User: The target is a putative bacterial pterin-4-alpha-carbinolamine dehydratase.

Target sequence: MSKLSESEVAELLTALTDWELDPESGAIVRHLEFPTFADAIQFVNRVAQDADDHDHHPDIDIRYRRLKVALISHDVGGLTKRDSRMARLIDEQVRRSGM

Starting nanobody, numbered sequentially along the chain: QVQLVESGGGLVQAGGSLRLSCAASGYTSGIAANGWYRQAPGKERELVAGINLKRDISYYADSVKGRFTISRDNAKNTVYLQMNSLKPEDTAVYYCAAWLEDNLDYPYWGQGTQVTVSS

Folding the sequences together gives this model.
């Protein structure tokens, strides 16, 4: 899996409107907040299944009912199509959560 | 039924400027993002500038950074590409793109406008 070109990264960020680039790490990040802690954990479990199924795992920081979800391909030191695919799967899980 | 109409292309000498426009109509959900792509003969289409309307953040390919500016007039549903300090390498067909809020996987495309930069 090859590192995205600068044009491809620009396209990814343009289209993934709920995600932002963290310039320090190079990861794409989405911030989420759920009605309850249990809702946040249930969401994390659904994402974990998608991540295992696609063998690509986000970094997830959980603060009570707030999440920071980050994607980067550590093996190439940047963003790849695995990151954009996982971001879209995470967005779908957000939609399924009624948010 | 979504329609994107580009204008402003043409022939210009190196070092010159052009402003491309793209008017959008016929959409039923809001526009979440816009982009300008280009395709030179024998090359793949590439994004040169994009704007994320939710975050009001613009992105640029390295080859055009500092020379091109994307902007949008929300009242006119029109996106612009100001192209300055043009080089022969910028010669391409330029396409406008729009991502709708209900489908961020694929944009709608315009028909393209030719930009030719001569030496």
């Amino acid at each position: 899996m090859s590192k995205l070109s600068e044009s491809e990264v620009a396209e990814l960020l343009t289209a993934l409107t709920d995600w932002e680039l963290d310039p320090e790490s190079g990861a794409i990040v989405r911030h989420l907040e759920f009605p309850t802690f249990a809702d946040a954990i249930q969401f994390v479990n659904r994402v974990a299944q998608d991540a295992d199924d696609h063998d690509h795992h986000p970094d997830i920081d959980i603060r009570y009912r707030r999440l920071k979800v980050a994607l980067i391909s550590h093996d190439v030191g940047g963003l790849t199509k695995r990151d954009s695919r996982m971001a879209r799967l995470i967005d779908e899980q957000v939609r399924r959560s009624g948010m | 039924q979504v329609q994107l109409v580009e204008s402003g292309g043409g022939l210009v000498q190196a070092g010159g400027s052009l402003r491309l426009s793209c008017a959008a109509s016929g959409y039923t959900s809001g526009i979440a993002a816009n982009g300008w792509y280009r395709q030179a003969p024998g090359k793949e289409r590439e994004l040169v500038a994009g704007i994320n309307l939710k975050r009001d953040i613009s992105y640029y390919a390295d080859s055009v950074k500092g020379r091109f500016t994307i902007s949008r007039d929300n009242a006119k549903n029109t996106v612009y590409l100001q192209m300055n300090s043009l080089k022969p390498e910028d010669t391409a067909v330029y396409y406008c793109a729009a991502w709708l809020e209900d489908n961020l996987d694929y944009p709608y495309w315009g028909q393209g406008t030719q930009v030719t930069v001569s030496s």

The structures and outcomes here are all predictions, with no experimental affinity data behind them.

Tell me whether K54N with Y59W affects how the nanobody binds.

Advisor: It seems to: predicted binding weakens sharply, and no reliable complex emerges. In the starting CDR2, Lys54 forms a salt bridge with target Asp18 and rests on Thr17, while Tyr59 lies against the target helix at Ala10, Leu13 and Thr14. Asparagine removes the charge and tryptophan may be too bulky, so either could be responsible. The starting design remains the baseline.

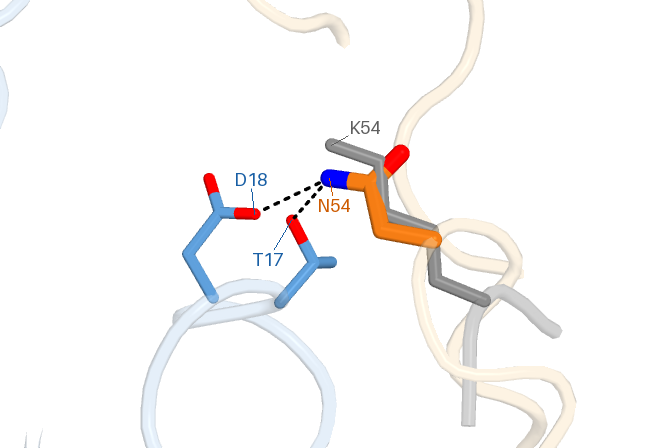
K54N beside target Thr17 and Asp18, with the old side chain gray, the new one orange and target residues blue. These views use one predicted model apiece and draw its polar contacts as dashes; the discussion ignores those that don't recur across predictions.

User: Does A32Q with Y59W strengthen binding?

Advisor: No, predicted binding gets much weaker, again without a dependable pose. Ala32 in CDR1 only grazes target Thr17. Y59W is common to both steps, which makes it a suspect, although neither tests it alone.

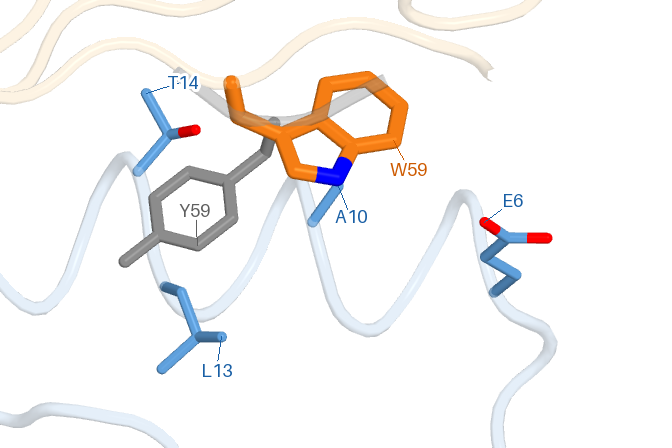
Y59W with target Glu6, Ala10, Leu13 and Thr14.

User: How does the N52D, R55Q variant stack up against the baseline?

Advisor: Far behind it, with no trustworthy placement predicted. CDR2's Asn52 hydrogen-bonds to the backbone of target Thr17. Its neighbour Arg55 bonds to the backbone of Thr17 and Asp18 and pairs with Glu20. The swaps add a negative charge and remove a positive one beside an acidic target loop, which plausibly hurts.

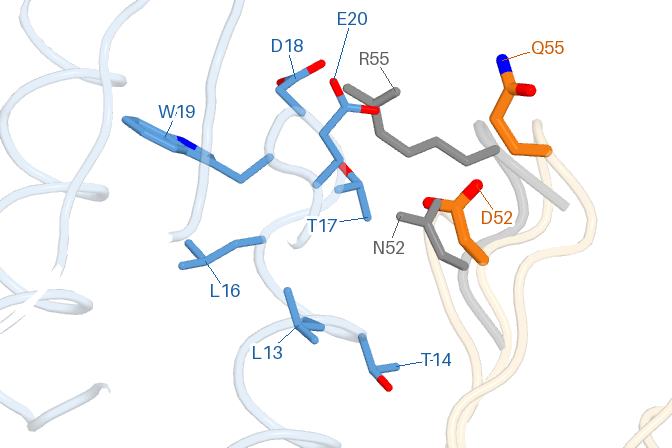
R55Q and N52D laid onto the baseline pose, near target Thr17, Asp18 and Glu20.

User: Could you check whether N52D alone gives the target a stronger partner?

Advisor: No, a much weaker one is predicted, so this swap is enough to lose the pose. Aspartate has nearly the shape of asparagine but is charged and lacks the amide's hydrogen-bond donor. The target backbone at Thr17 probably needs that donor.

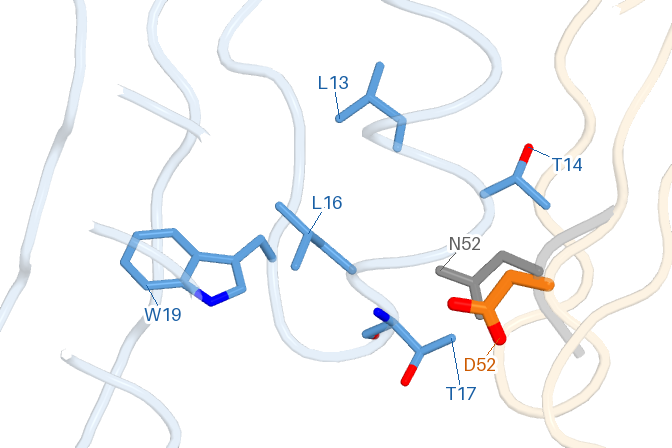
N52D laid onto the baseline pose, near target Leu16, Thr17 and Trp19.

User: Is R55I with D105Y a gain-of-affinity change?

Advisor: Yes, predicted affinity improves, and this becomes the baseline. Ile55 gives up arginine's hydrogen bonds and salt bridge but still leans on target Glu20. In CDR3, Tyr105 replaces a salt bridge to target Arg88 with packing against it. Exposed salt bridges often contribute little because water competes for the charges, so packing may serve better, though I can't divide the credit between the swaps.

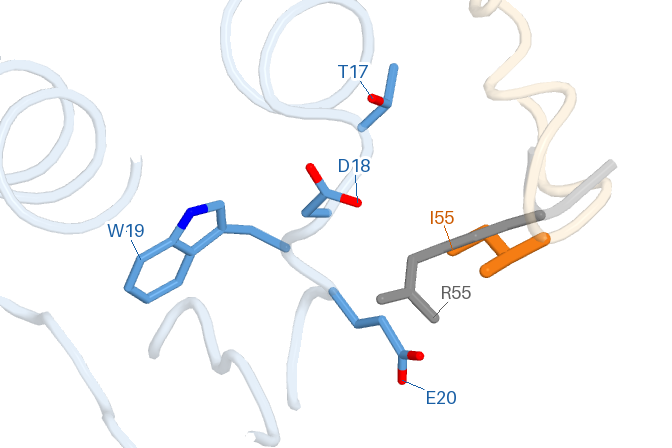
R55I beside the target loop from Thr17 to Glu20.

User: What consequence do I55R, W99L, N103D and L104P have together?

Advisor: Modelled binding becomes weaker, so the baseline stands. Arg55 recovers its bonds to target Glu20 and the Asp18 backbone. In CDR3, however, Trp99 covers target Thr14 and Ala15, whereas the smaller leucine reaches only Ala15. Pro104 loses leucine's backbone hydrogen bond to target Arg88 and merely brushes Ala15 and Arg95. Position 103 has no lasting contact either way. The CDR3 losses may outweigh whatever arginine restores.

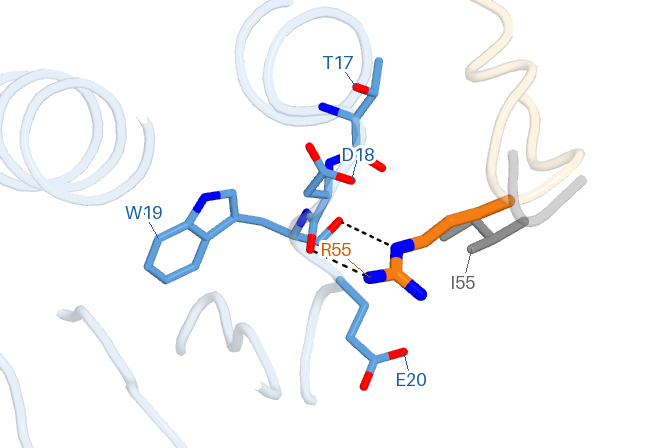
I55R beside target Thr17, Asp18, Trp19 and Glu20.

User: Tell me whether N52L affects binding.

Advisor: It seems to: predicted binding drops steeply, and the nanobody has no convincing pose. Leucine is close to asparagine in size, but its side chain cannot hydrogen-bond to the backbone of target Thr17. Together with N52D, this suggests that the amide itself matters.

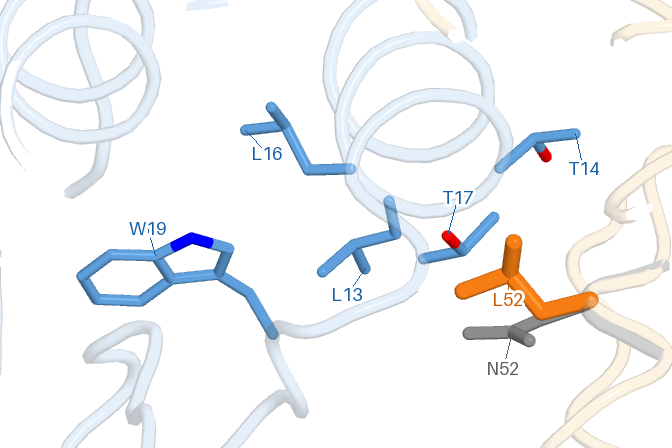
N52L laid onto the baseline pose, near target Leu16, Thr17 and Trp19.

User: Does combining G50N, I51S, K54A and Y105W strengthen binding?

Advisor: No, computed binding gets much weaker, with no reliable complex to inspect. Gly50 and Ile51 in CDR2 skim target Thr14, and asparagine at 50 could crowd it. Ala54 cannot pair with target Asp18, and Trp105 puts a larger ring where tyrosine meets target Arg88. No single cause can be picked out.

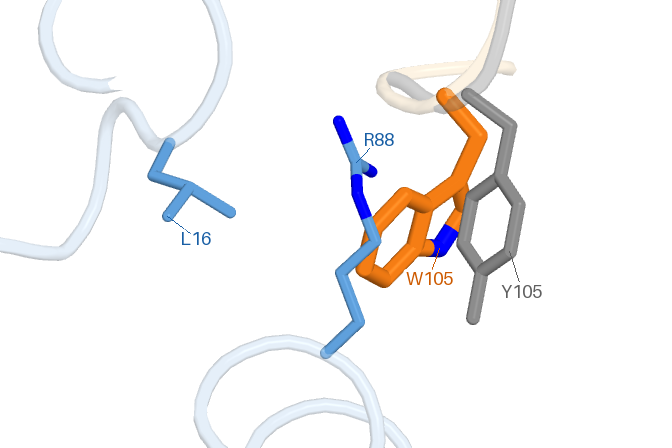
Y105W laid onto the baseline pose, with target Leu16 and Arg88.

User: How does a variant with A32N, I55R, Y59S and W99I stack up?

Advisor: Far behind the baseline, and its predicted position is uncertain. Ala32 rests on target Thr17 and Ile55 on Glu20, but the likelier trouble is the removal of the Tyr59 and Trp99 rings. Together they cover the target helix from Ala10 to Ala15, which smaller side chains would struggle to do.

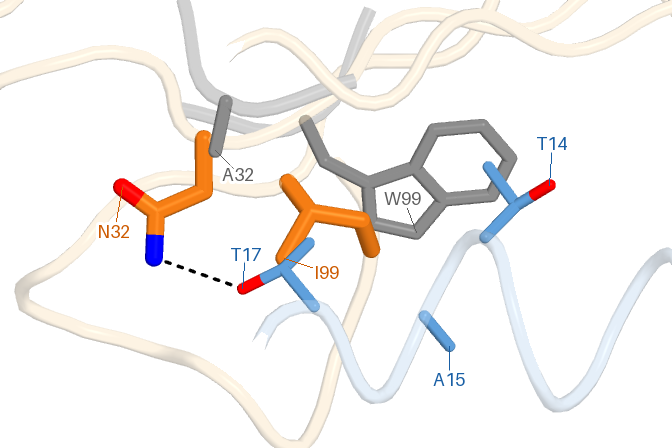
W99I and A32N with target Thr14, Ala15 and Thr17.

User: Could you check whether Y59F with Y105L makes a stronger partner?

Advisor: No, a far weaker one is predicted, lacking a settled pose. Phe59 keeps the ring that meets target Ala10, Leu13 and Thr14 and drops only the hydroxyl, while Leu105 removes the ring against target Arg88. The earlier contacts don't reveal which matters more.

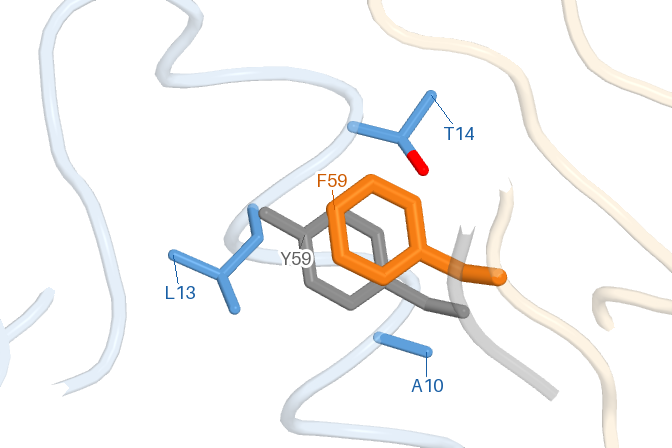
Y59F with target Ala10, Leu13 and Thr14.

User: Is I57K a gain-of-affinity swap?

Advisor: Yes, predicted affinity improves, and Lys57 joins the baseline. Neither residue at this CDR2 position touches the target consistently, so contacts don't explain the gain. A positive charge might suit the acidic target loop from a distance, but that is conjecture.

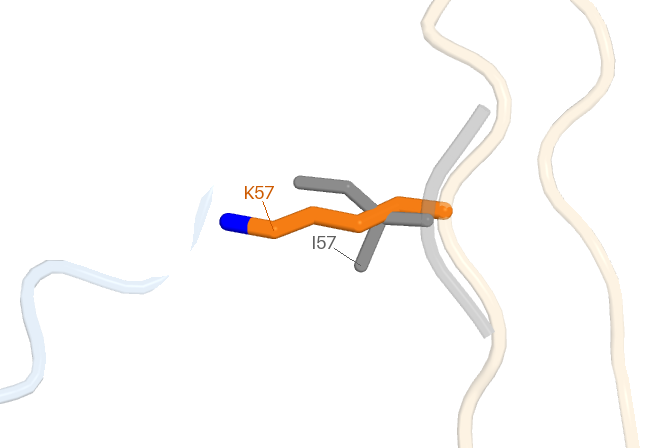
I57K, with no target residue close enough to be drawn.

User: What consequence does K54R with L104F have?

Advisor: Predicted binding becomes much weaker, and no dependable pose remains. Arginine keeps the charge that pairs Lys54 with target Asp18, but its broader tip may fit poorly beside Thr17. Phenylalanine adds bulk where the Leu104 backbone bonds to target Arg88. Either could disturb the fit.

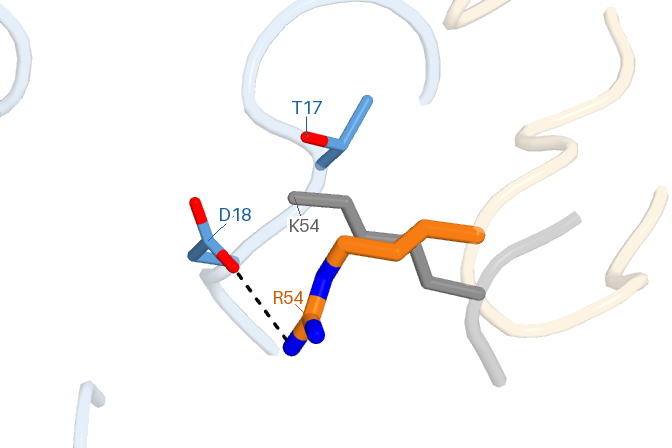
K54R with target Thr17 and Asp18.

User: Tell me whether D56G, N103Y, L104T and Y106T together affect binding.

Advisor: They seem to: modelled binding improves, and all four enter the baseline. Tyr103 lies against target Arg95, where asparagine had no lasting contact. Thr104 loses the backbone bond to target Arg88, but the unchanged Tyr105 now also reaches target Leu16 and Asp91, hydrogen-bonding to the latter. Positions 56 and 106 stay off the target, and binder Lys65 loses a salt bridge to target Glu6. CDR3 appears to settle into a better fit, though no swap can be credited alone.

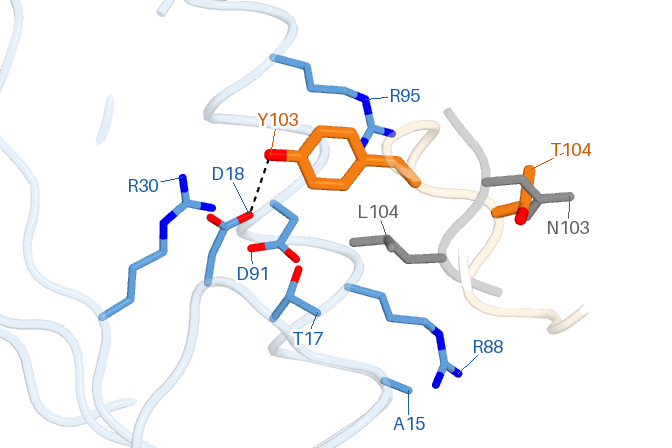
L104T and N103Y with target residues including Arg88, Asp91 and Arg95.

User: Does the set A32V, N34V, K57G and Y59I strengthen binding?

Advisor: No, predicted binding gets weaker. In CDR1, Val32 still rests on target Thr17, and position 34 still only grazes Thr14. Gly57 loses lysine's now faint touch on target Glu20, and Ile59 holds Ala10 and Leu13 but misses Thr14.

The nanobody also seems to shift. Its Ile55 moves from target Glu20 to Thr17 and Asp18, Lys54 adds packing on Asp18, and framework Leu47 and Ala61 let go of target Ser7. A looser grip on the helix may be the cost.

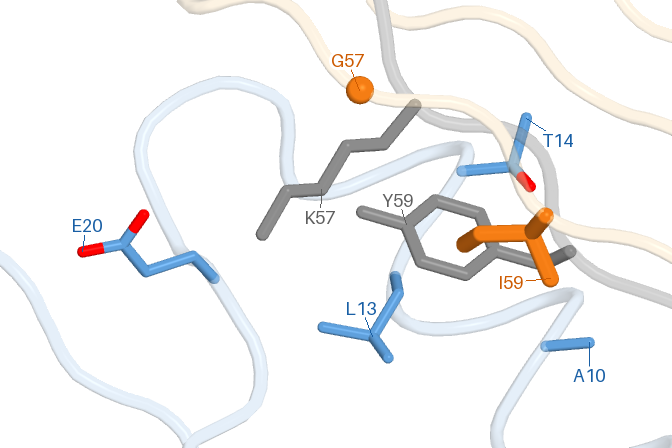
Y59I and K57G with target Ala10, Leu13, Thr14 and Glu20.

User: How does a variant with K57D, Y59K, W99R and Y105V stack up?

Advisor: Far behind the baseline, with no credible complex predicted. Charged side chains replace the rings covering the target helix, valine cannot supply Tyr105's hydrogen bond to target Asp91, and Asp57 brings a negative charge near target Glu20. Any of these could contribute.

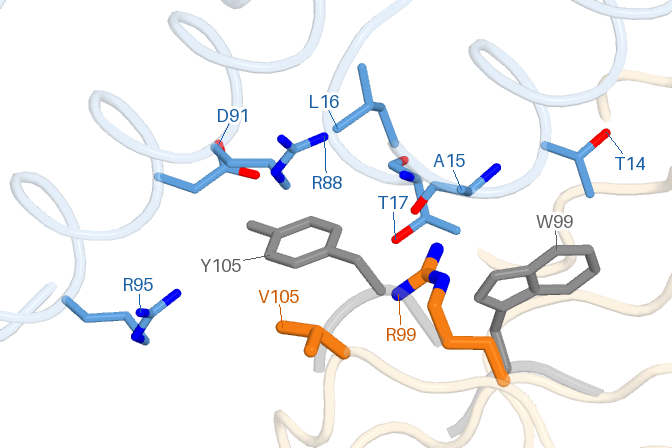
Y105V and W99R laid onto the baseline pose, with target residues including Thr14, Ala15, Arg88 and Asp91.

User: Could you check whether A32R gives the target a stronger partner?

Advisor: Yes, a stronger one is predicted, and it becomes the baseline. Alanine simply rests on target Thr17. Arginine keeps that contact and adds hydrogen bonds to Thr17 and the backbone of Ala15. Its long, donor-rich side chain seems well suited to the end of a helix, where backbone carbonyls are often free.

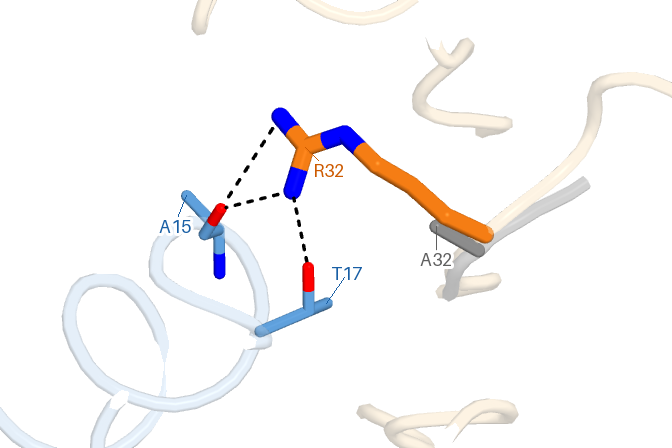
A32R with target Ala15 and Thr17.

User: Is G50A a gain-of-affinity swap?

Advisor: No, it greatly reduces predicted affinity. The added methyl presses on target Thr14, which glycine only skims, but binder Ala33 and Tyr59 both lose that threonine, and Leu47 loses its backbone bond to target Ser7. A new contact between Tyr105 and target Ala15 doesn't compensate. The methyl probably acts as a wedge where the helix needs room, so Gly50 stays.

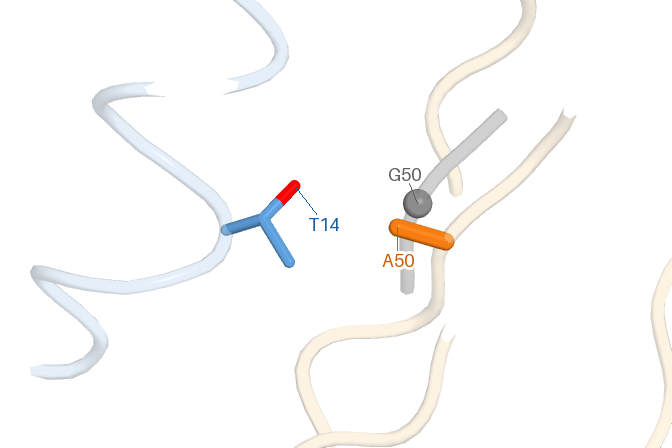
G50A with target Thr14.

User: What consequence does Y105I have?

Advisor: Computed binding becomes weaker. Isoleucine still meets target Arg88, but loses tyrosine's packing against Leu16 and its hydrogen bond to Asp91. Being hydrophobic is apparently not enough here.

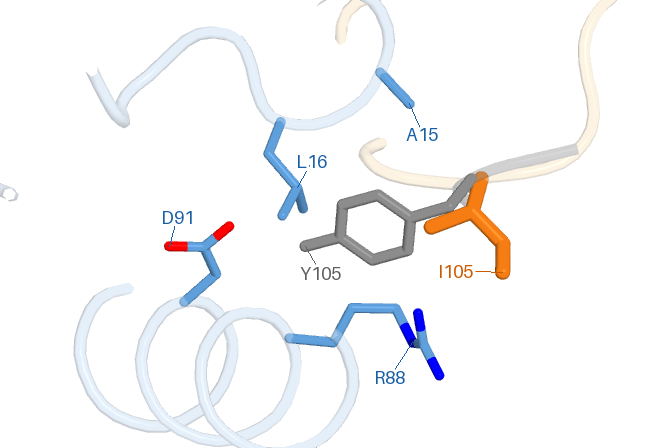
Y105I with target Ala15, Leu16, Arg88 and Asp91.

User: Tell me whether Y105N affects binding.

Advisor: It seems to: predicted binding weakens, and Tyr105 stays. Asparagine also keeps only target Arg88, and a new hydrogen bond from binder Tyr103 to target Asp18 doesn't make up the difference. With short polar and nonpolar replacements both behind, tyrosine's combination of reach, ring and hydroxyl looks important.

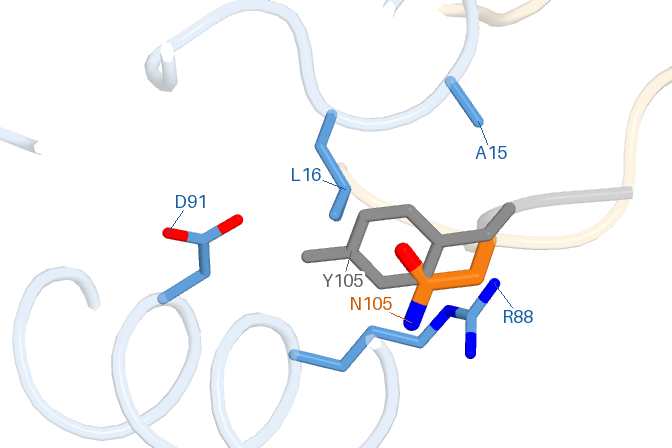
Y105N with target Ala15, Leu16, Arg88 and Asp91.

User: Which design comes out best, and what does this target want?

Advisor: The best carries A32R, R55I, D56G, I57K, N103Y, L104T, D105Y and Y106T. It is predicted to bind far better than the start, with a confidently modelled interface.

Final sequence: QVQLVESGGGLVQAGGSLRLSCAASGYTSGIRANGWYRQAPGKERELVAGINLKIGKSYYADSVKGRFTISRDNAKNTVYLQMNSLKPEDTAVYYCAAWLEDYTYTPYWGQGTQVTVSS

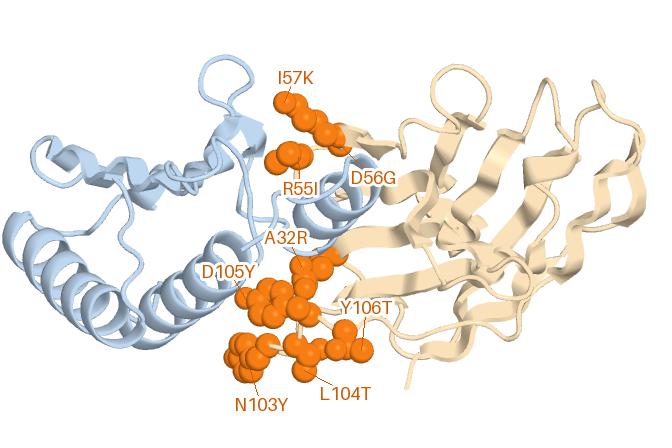
The final complex, with the target pale blue, the binder pale orange and side chains that differ from the start as orange spheres.

The predictions favor close cover of the target helix from Ser7 to Ala15. Binder Tyr59 and Trp99 supply aromatic surfaces, Ala33 and Gly50 stay small beside target Thr14, and framework Tyr37, Leu47 and Ala61 hold the stretch from Ser7 to Glu11.

Along the following target loop, they favor hydrogen-bond donors and positive charge: binder Arg32 at Ala15 and Thr17, Asn52 at the Thr17 backbone, and Lys54 at Asp18. Packing from Ile55 suffices at target Glu20, and Lys57 helps for reasons the contacts leave open. Toward target Arg88, Asp91 and Arg95, they favor tyrosines at binder positions 103 and 105, with the better evidence for 105.

They argue against adding bulk at 50, replacing the amide at 52 or shortening 105. Every variant that alters Lys54, Tyr59 or Trp99 also falls behind, but always alongside other swaps, so the case for keeping those is less direct.